# Editing a nanobody against a Sphingomonas DUF6894 protein

The starting design is a nanobody that sits across the strands and a neighboring helix of a DUF6894 domain-containing protein from Sphingomonas.

Target: MPAYRFRLCTPDHVSHLSEQRELPDLRQAMIAAHGVARRVLRRHRLSTPLHGTLDIEDEAQQPVARILLTDLARQIS

Starting nanobody: QLQLVESGGGLVQAGGSMRLSCAASRNIGFLLLGWHRQAPGKQRELVAKILIVYATYADSVKGRFTISRDNTKNTVYLQMNSLKVEDTAVYYCAASDLLDDRDYWGQGTQVTVSS

Predicted complex (target, then binder):
Amino acid sequence: MPAYRFRLCTPDHVSHLSEQRELPDLRQAMIAAHGVARRVLRRHRLSTPLHGTLDIEDEAQQPVARILLTDLARQIS
Amino acid sequence: QLQLVESGGGLVQAGGSMRLSCAASRNIGFLLLGWHRQAPGKQRELVAKILIVYATYADSVKGRFTISRDNTKNTVYLQMNSLKVEDTAVYYCAASDLLDDRDYWGQGTQVTVSS
Repeated sequence: MPAYRFRLCTPDHVSHLSEQRELPDLRQAMIAAHGVARRVLRRHRLSTPLHGTLDIEDEAQQPVARILLTDLARQIS
Repeated sequence: QLQLVESGGGLVQAGGSMRLSCAASRNIGFLLLGWHRQAPGKQRELVAKILIVYATYADSVKGRFTISRDNTKNTVYLQMNSLKVEDTAVYYCAASDLLDDRDYWGQGTQVTVSS
């Protein structure tokens, strides 16, 4: 089962959280990524708005997606 | 699947300092980590939470408490300074797994602040 790496990054990309999951394909990885992004936006209300990204790499360490949290917040509001 | 174990609690005089630790049983990667507390006869309340580097604090502890995480040690900390008798409570480590949308709690550690 392919591995995907998720990175939840600050806007300057200096700091991040990273986690790897085995998922069947990119479609399932994108579903998981959108779930993470929604939970970040719903659960973590900061005094400073989080303008970061959620980045996905495939098992070859190739970047395959980037979700801008501000864009997602606009779409779900 | 995730276990959280608090340590570092005990008895301290008012004005003193104490550091709580919470060890996670696995990698704390995509965890939203926090500390809550419950005093006798009161509801459990959020003390602090951290995502990446962004920390949020209850108003009652701002400027006195600092939350931090060490991903290499799978540990979250609560540094408590200028302790008051009102800070006496059981302190609970909490985690929300952002990938699985599951919440986890430790068993708690007692902090007692004497005047």

All structures are models, and the binding effects estimated from them have not been tested experimentally. Numbering runs sequentially along each chain, with no antibody scheme.

The binder's Phe30, in CDR1, lies among the target's Phe6, Leu8, Leu17, Val36 and Leu54. CDR2 adds nonpolar contacts through Leu51, Ile52 and Tyr54, while aspartates in CDR3 pair with target Arg21 and Arg43. This design is the first baseline, and each one that ranks better takes its place. All edits are to the binder.

## Leu99→Phe

Leu99 in CDR3 rests against the target's Glu19, Arg21 and Val36, with a backbone hydrogen bond to Arg39. The edit is predicted to boost binding and enters the baseline. Phenylalanine keeps those contacts and reaches target Phe6, so its larger ring probably fills the space between strands and helix more fully. Binder Asp101 also gains a salt bridge to target Arg42.

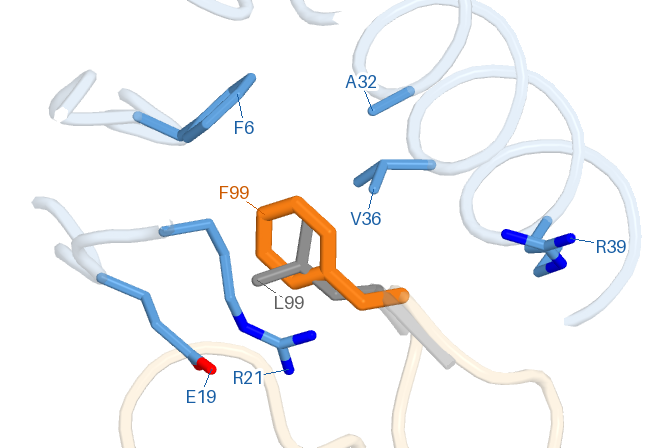
Leu99→Phe near target Phe6, Arg21 and Val36, with the old side chain gray, the new one orange and target residues blue. Here and below, any dashes link polar atoms that lie close in one sampled model; the text follows the consensus of the predictions, so the two can differ.

## Thr56→Tyr

Thr56 in CDR2 touches target Leu46 and hydrogen-bonds to Ser47. The design ranks about level, so threonine stays. Tyrosine instead meets target His44 and Arg45, hydrogen-bonding to the histidine, while CDR3 loses some helix contact. Gains and losses seem to cancel.

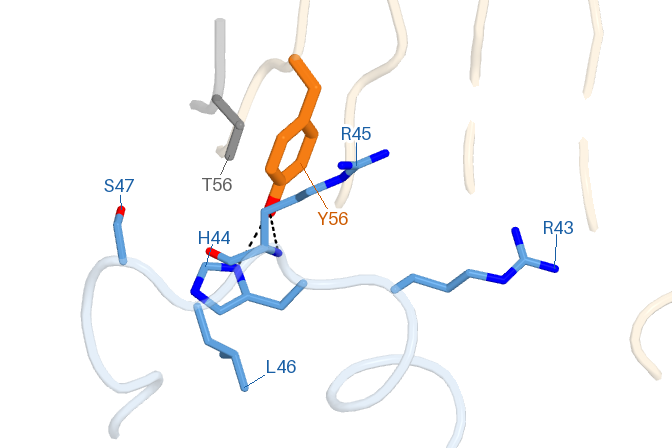
Thr56→Tyr beside target His44, Arg45, Leu46 and Ser47.

## Leu51→Pro + Phe99→Tyr

Leu51 lies against target Leu8 and Val40, and Phe99 against Phe6, Glu19, Arg21 and Val36. This pair ranks worse and is dropped. Proline makes no lasting contact, and tyrosine reaches target Ala32 but leaves Phe6, Glu19 and Val36. Either loss of nonpolar packing could be responsible.

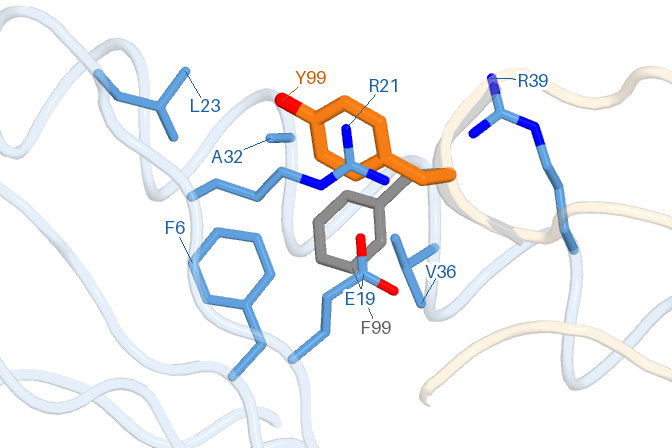
Phe99→Tyr among target Phe6, Arg21, Ala32 and Val36.

## Phe30→Arg

Phe30 occupies the target's hydrophobic patch around Phe6, Leu8 and Val36. With arginine, the nanobody is predicted to bind far more weakly, and the baseline holds. The model cannot place this variant reliably, but burying a charge among nonpolar side chains is likely to be costly.

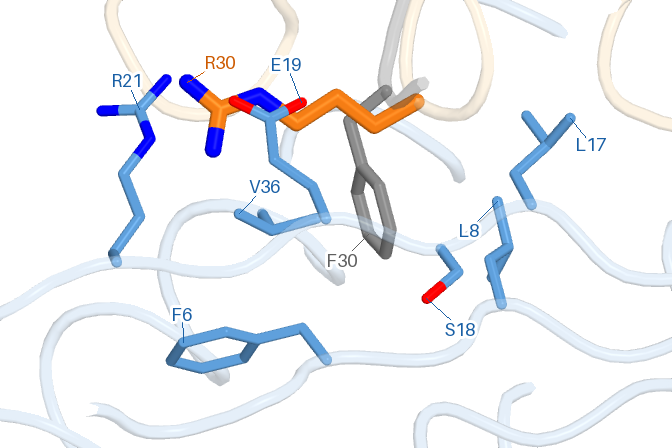
Phe30→Arg, overlaid on the baseline's pose, near target Phe6, Leu8 and Val36.

## Phe99→Asp

Phe99 spans the gap between target Phe6 on a strand and Val36 on the helix. Aspartate ranks far worse and is discarded. No dependable binding geometry emerges. Despite the target's nearby arginines, a short carboxylate presumably cannot replace the ring's packing.

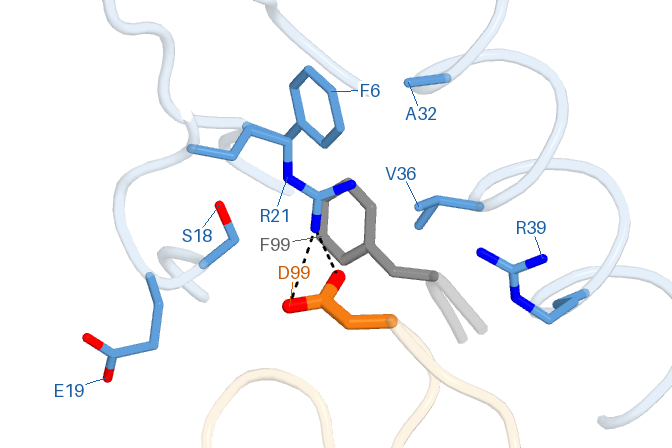
Phe99→Asp with target Phe6, Arg21, Val36 and Arg39.

## Lys49→Leu

Lys49 in CDR2 donates a hydrogen bond to the backbone of target Arg43. The edit is predicted to diminish binding, so lysine remains. Leucine's side chain cannot make that bond, which may matter, although the variant's placement is too uncertain to tell.

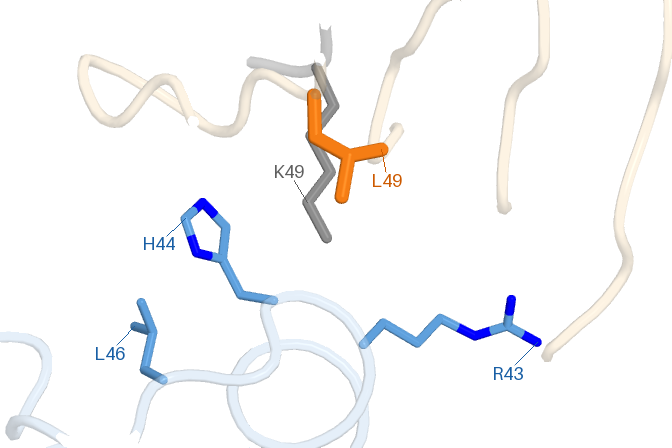
Lys49→Leu near target Arg43, His44 and Leu46.

## Leu31→Tyr + Leu32→Asp

In CDR1, Leu31 only grazes target Leu17, while Leu32 leans on Arg43. The design is predicted to bind more tightly, and both edits join Phe99 in the baseline. Asp32 still lies against Arg43 and adds a salt bridge, whereas Tyr31 just brushes target Glu19 and Arg21. CDR2 also adjusts, gaining contact with target His44 and Leu46 and losing some along the strands. The charge pair is a plausible cause, but neither edit is tried alone.

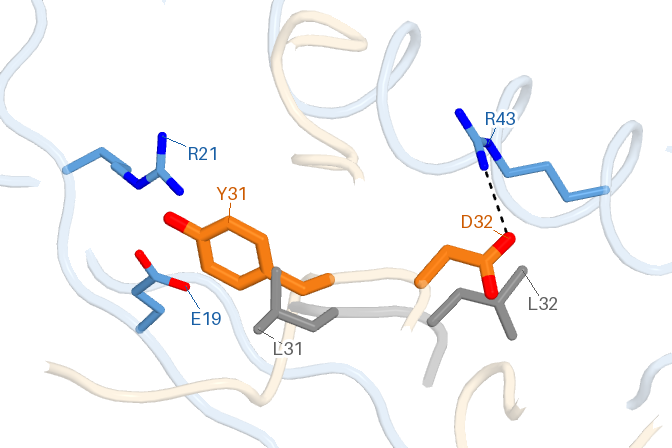
Leu31→Tyr + Leu32→Asp with target Glu19, Arg21 and Arg43.

## Phe30→Thr

In the new baseline, Phe30 still covers the target's strands from Phe6 to Leu8 and Leu17 to Glu19, along with Val36 and Leu54. Threonine ranks far worse and is not kept. It touches only Glu19, and the salt bridge from binder Asp32 to target Arg43 disappears. This small, polar side chain seems unable to fill the patch.

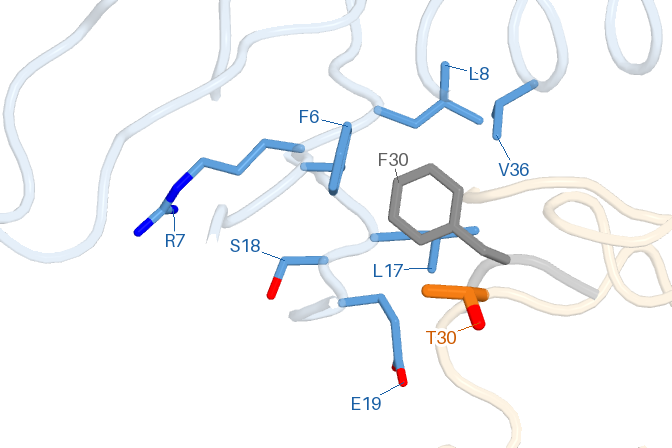
Phe30→Thr among target Phe6, Leu8, Leu17 and Glu19.

## Asp100→Asn

Asp100, paired with target Arg21 at the start, now has only a glancing contact with Arg39. Predicted binding is essentially unchanged, and so is the baseline. Asparagine is just as peripheral, suggesting that the charge here contributes little.

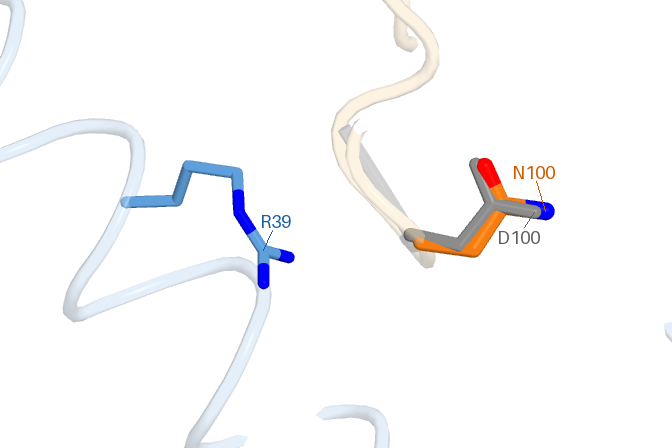
Asp100→Asn beside target Arg39.

## Phe30→Gly

This edit removes the ring that lies between target Phe6, Leu8, Leu17 and Val36. The design ranks worse, so Phe30 stays. Glycine merely skims target Glu19, and lost hydrophobic packing is the likely cost. The contacts do not explain why the drop is smaller than with threonine.

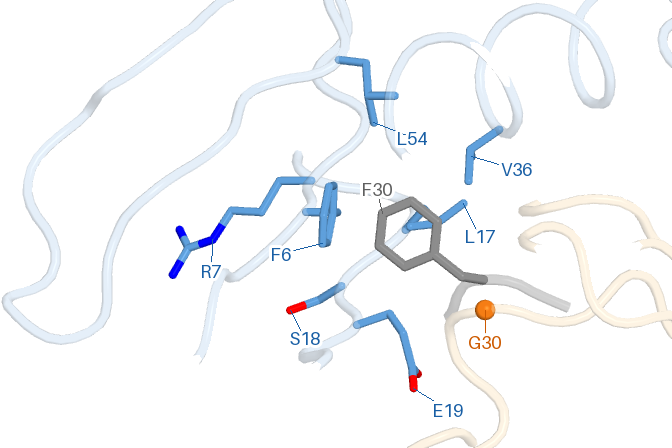
Phe30→Gly near target Phe6, Leu17, Val36 and Leu54.

## Phe99→Ser

Phe99 now nestles against target Phe6, Arg21, Ala32 and Val36. Serine is predicted to diminish binding sharply and is set aside. It retains the backbone bond to target Arg39 and adds a hydrogen bond to Glu19, but the nanobody shifts, costing Phe30 some packing and Asp32 its salt bridge. A polar bond appears a poor trade for the ring.

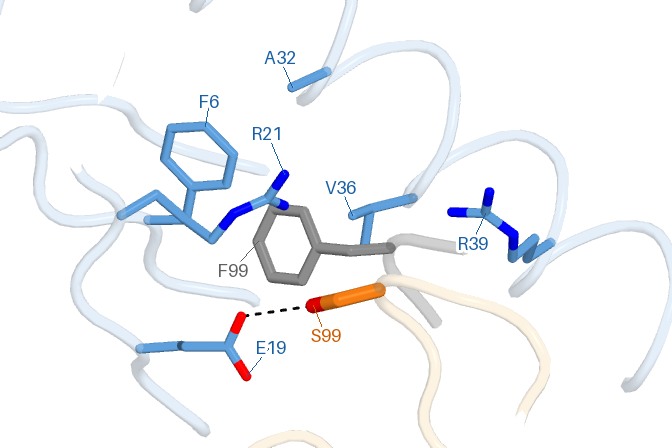
Phe99→Ser with target Phe6, Glu19, Val36 and Arg39.

## Val53→Thr

Val53 in CDR2 touches Val14 in a target loop. The ranking hardly moves, and valine is retained. Threonine, similar in shape but polar, makes only faint contact with target His13 and Ser15, so the valine pairing probably adds little.

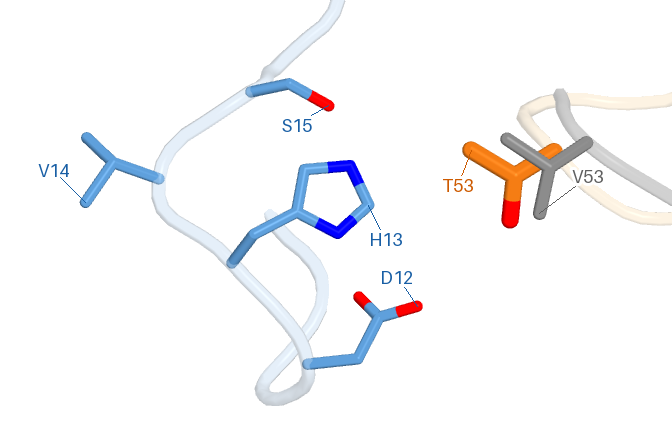
Val53→Thr beside target His13, Val14 and Ser15.

## Gly29→Asp

Gly29 in CDR1 scarcely reaches target Leu17. Aspartate ranks better and is carried forward. It settles against target Leu17 and Ser18 and hydrogen-bonds to the Ser18 backbone, which probably fastens CDR1 to the strand right beside the Phe30 anchor.

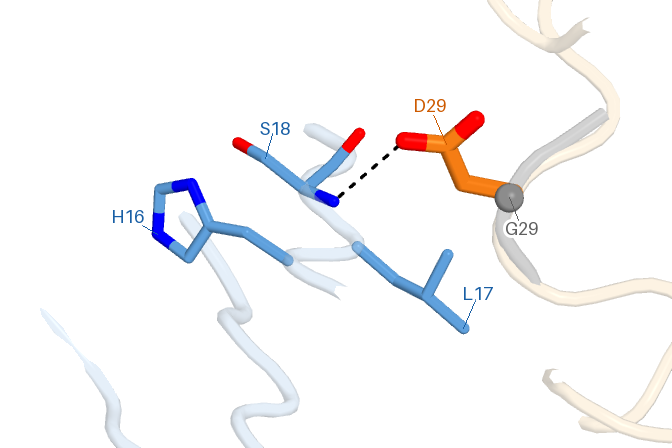
Gly29→Asp along target His16, Leu17 and Ser18.

## Val53→Thr + Thr56→Ala

Val53 still meets target Val14, while Thr56 now only brushes Leu46. Together the edits leave predicted binding about the same, and neither is adopted. Thr53 rests on target His13, and Ala56 has no consistent partner. Both positions again look tolerant.

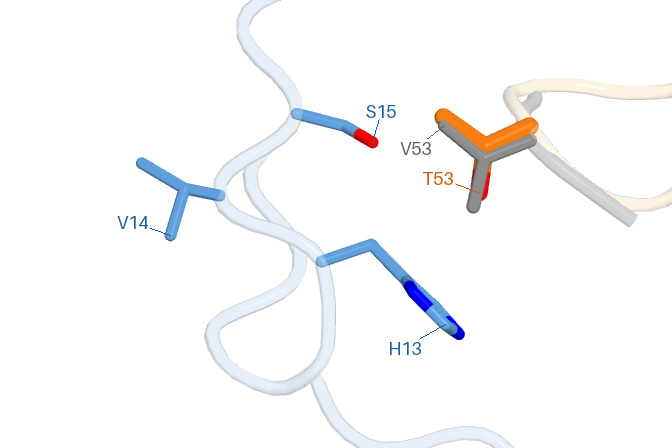
Val53→Thr near target His13, Val14 and Ser15.

## Phe30→Tyr + Leu51→Arg

Phe30 fills its hydrophobic patch, and Leu51 contacts target Val40, Arg43 and His44. The combination is predicted to bind far more weakly, so the baseline stands. Its placement on the target is unresolved. A buried hydroxyl at position 30, a positive charge next to target Arg43, or both could account for the drop.

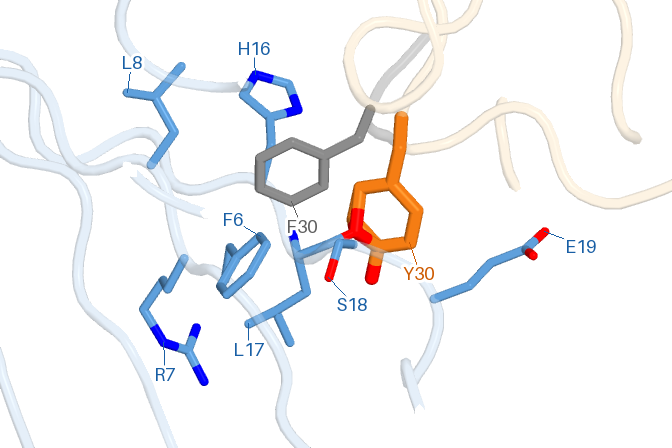
Phe30→Tyr among target Phe6, Leu8, Leu17 and Glu19.

## Asp29→Tyr

Asp29 lies along target Leu17 and Ser18, bonded to the latter's backbone. Tyrosine ranks worse, leaving aspartate in place. It hydrogen-bonds to the backbone of target Leu8 instead and touches Leu8, Ser15 and Leu17, while binder Phe30 and Ile52 both lose Leu17. The bulky ring may win its contacts at its neighbors' expense.

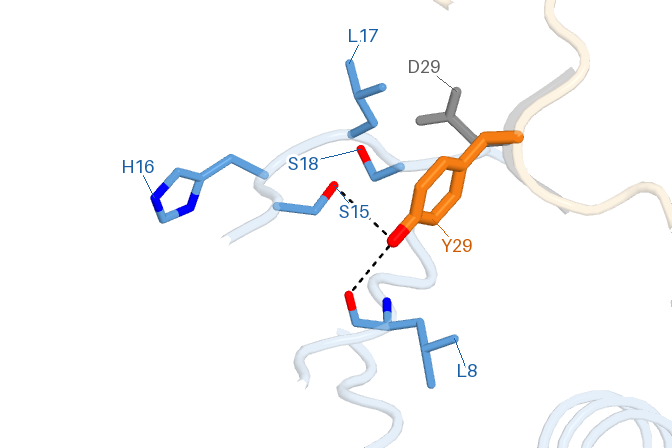
Asp29→Tyr with target Leu8, Ser15, Leu17 and Ser18.

## Gly29→Asp + Leu31→Tyr + Leu32→Asp + Leu99→Phe

The best design of the series carries these edits and ranks far better than the start, with a moderately confident predicted interface.

Final nanobody: QLQLVESGGGLVQAGGSMRLSCAASRNIDFYDLGWHRQAPGKQRELVAKILIVYATYADSVKGRFTISRDNTKNTVYLQMNSLKVEDTAVYYCAASDLFDDRDYWGQGTQVTVSS

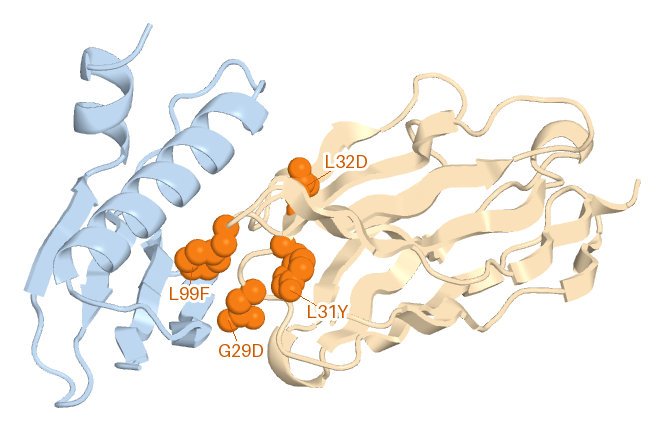
The final complex, with the target pale blue, the binder pale orange and side chains that differ from the start as orange spheres.

## What the predictions favor

This target is predicted to prefer phenylalanine at binder positions 30 and 99, where both rings meet its hydrophobic surface around Phe6 and Val36. Leu51 and Ile52 extend the nonpolar contact.

Around that core, the favored design has a compact hydrogen-bonding aspartate at 29, facing the target's Ser18 backbone, and acidic partners for the target's arginines: Asp32 for Arg43, Asp97 for Arg21, and Asp101 for Arg39 and Arg43. Lysine fares better than leucine at 49, while positions 53, 56 and 100 tolerate the edits tried.

The predictions argue against small or charged side chains at 30 and 99, and against a bulky ring at 29. Tyrosine at either anchor and proline or arginine at 51 are also suspect, though they appear only in paired edits.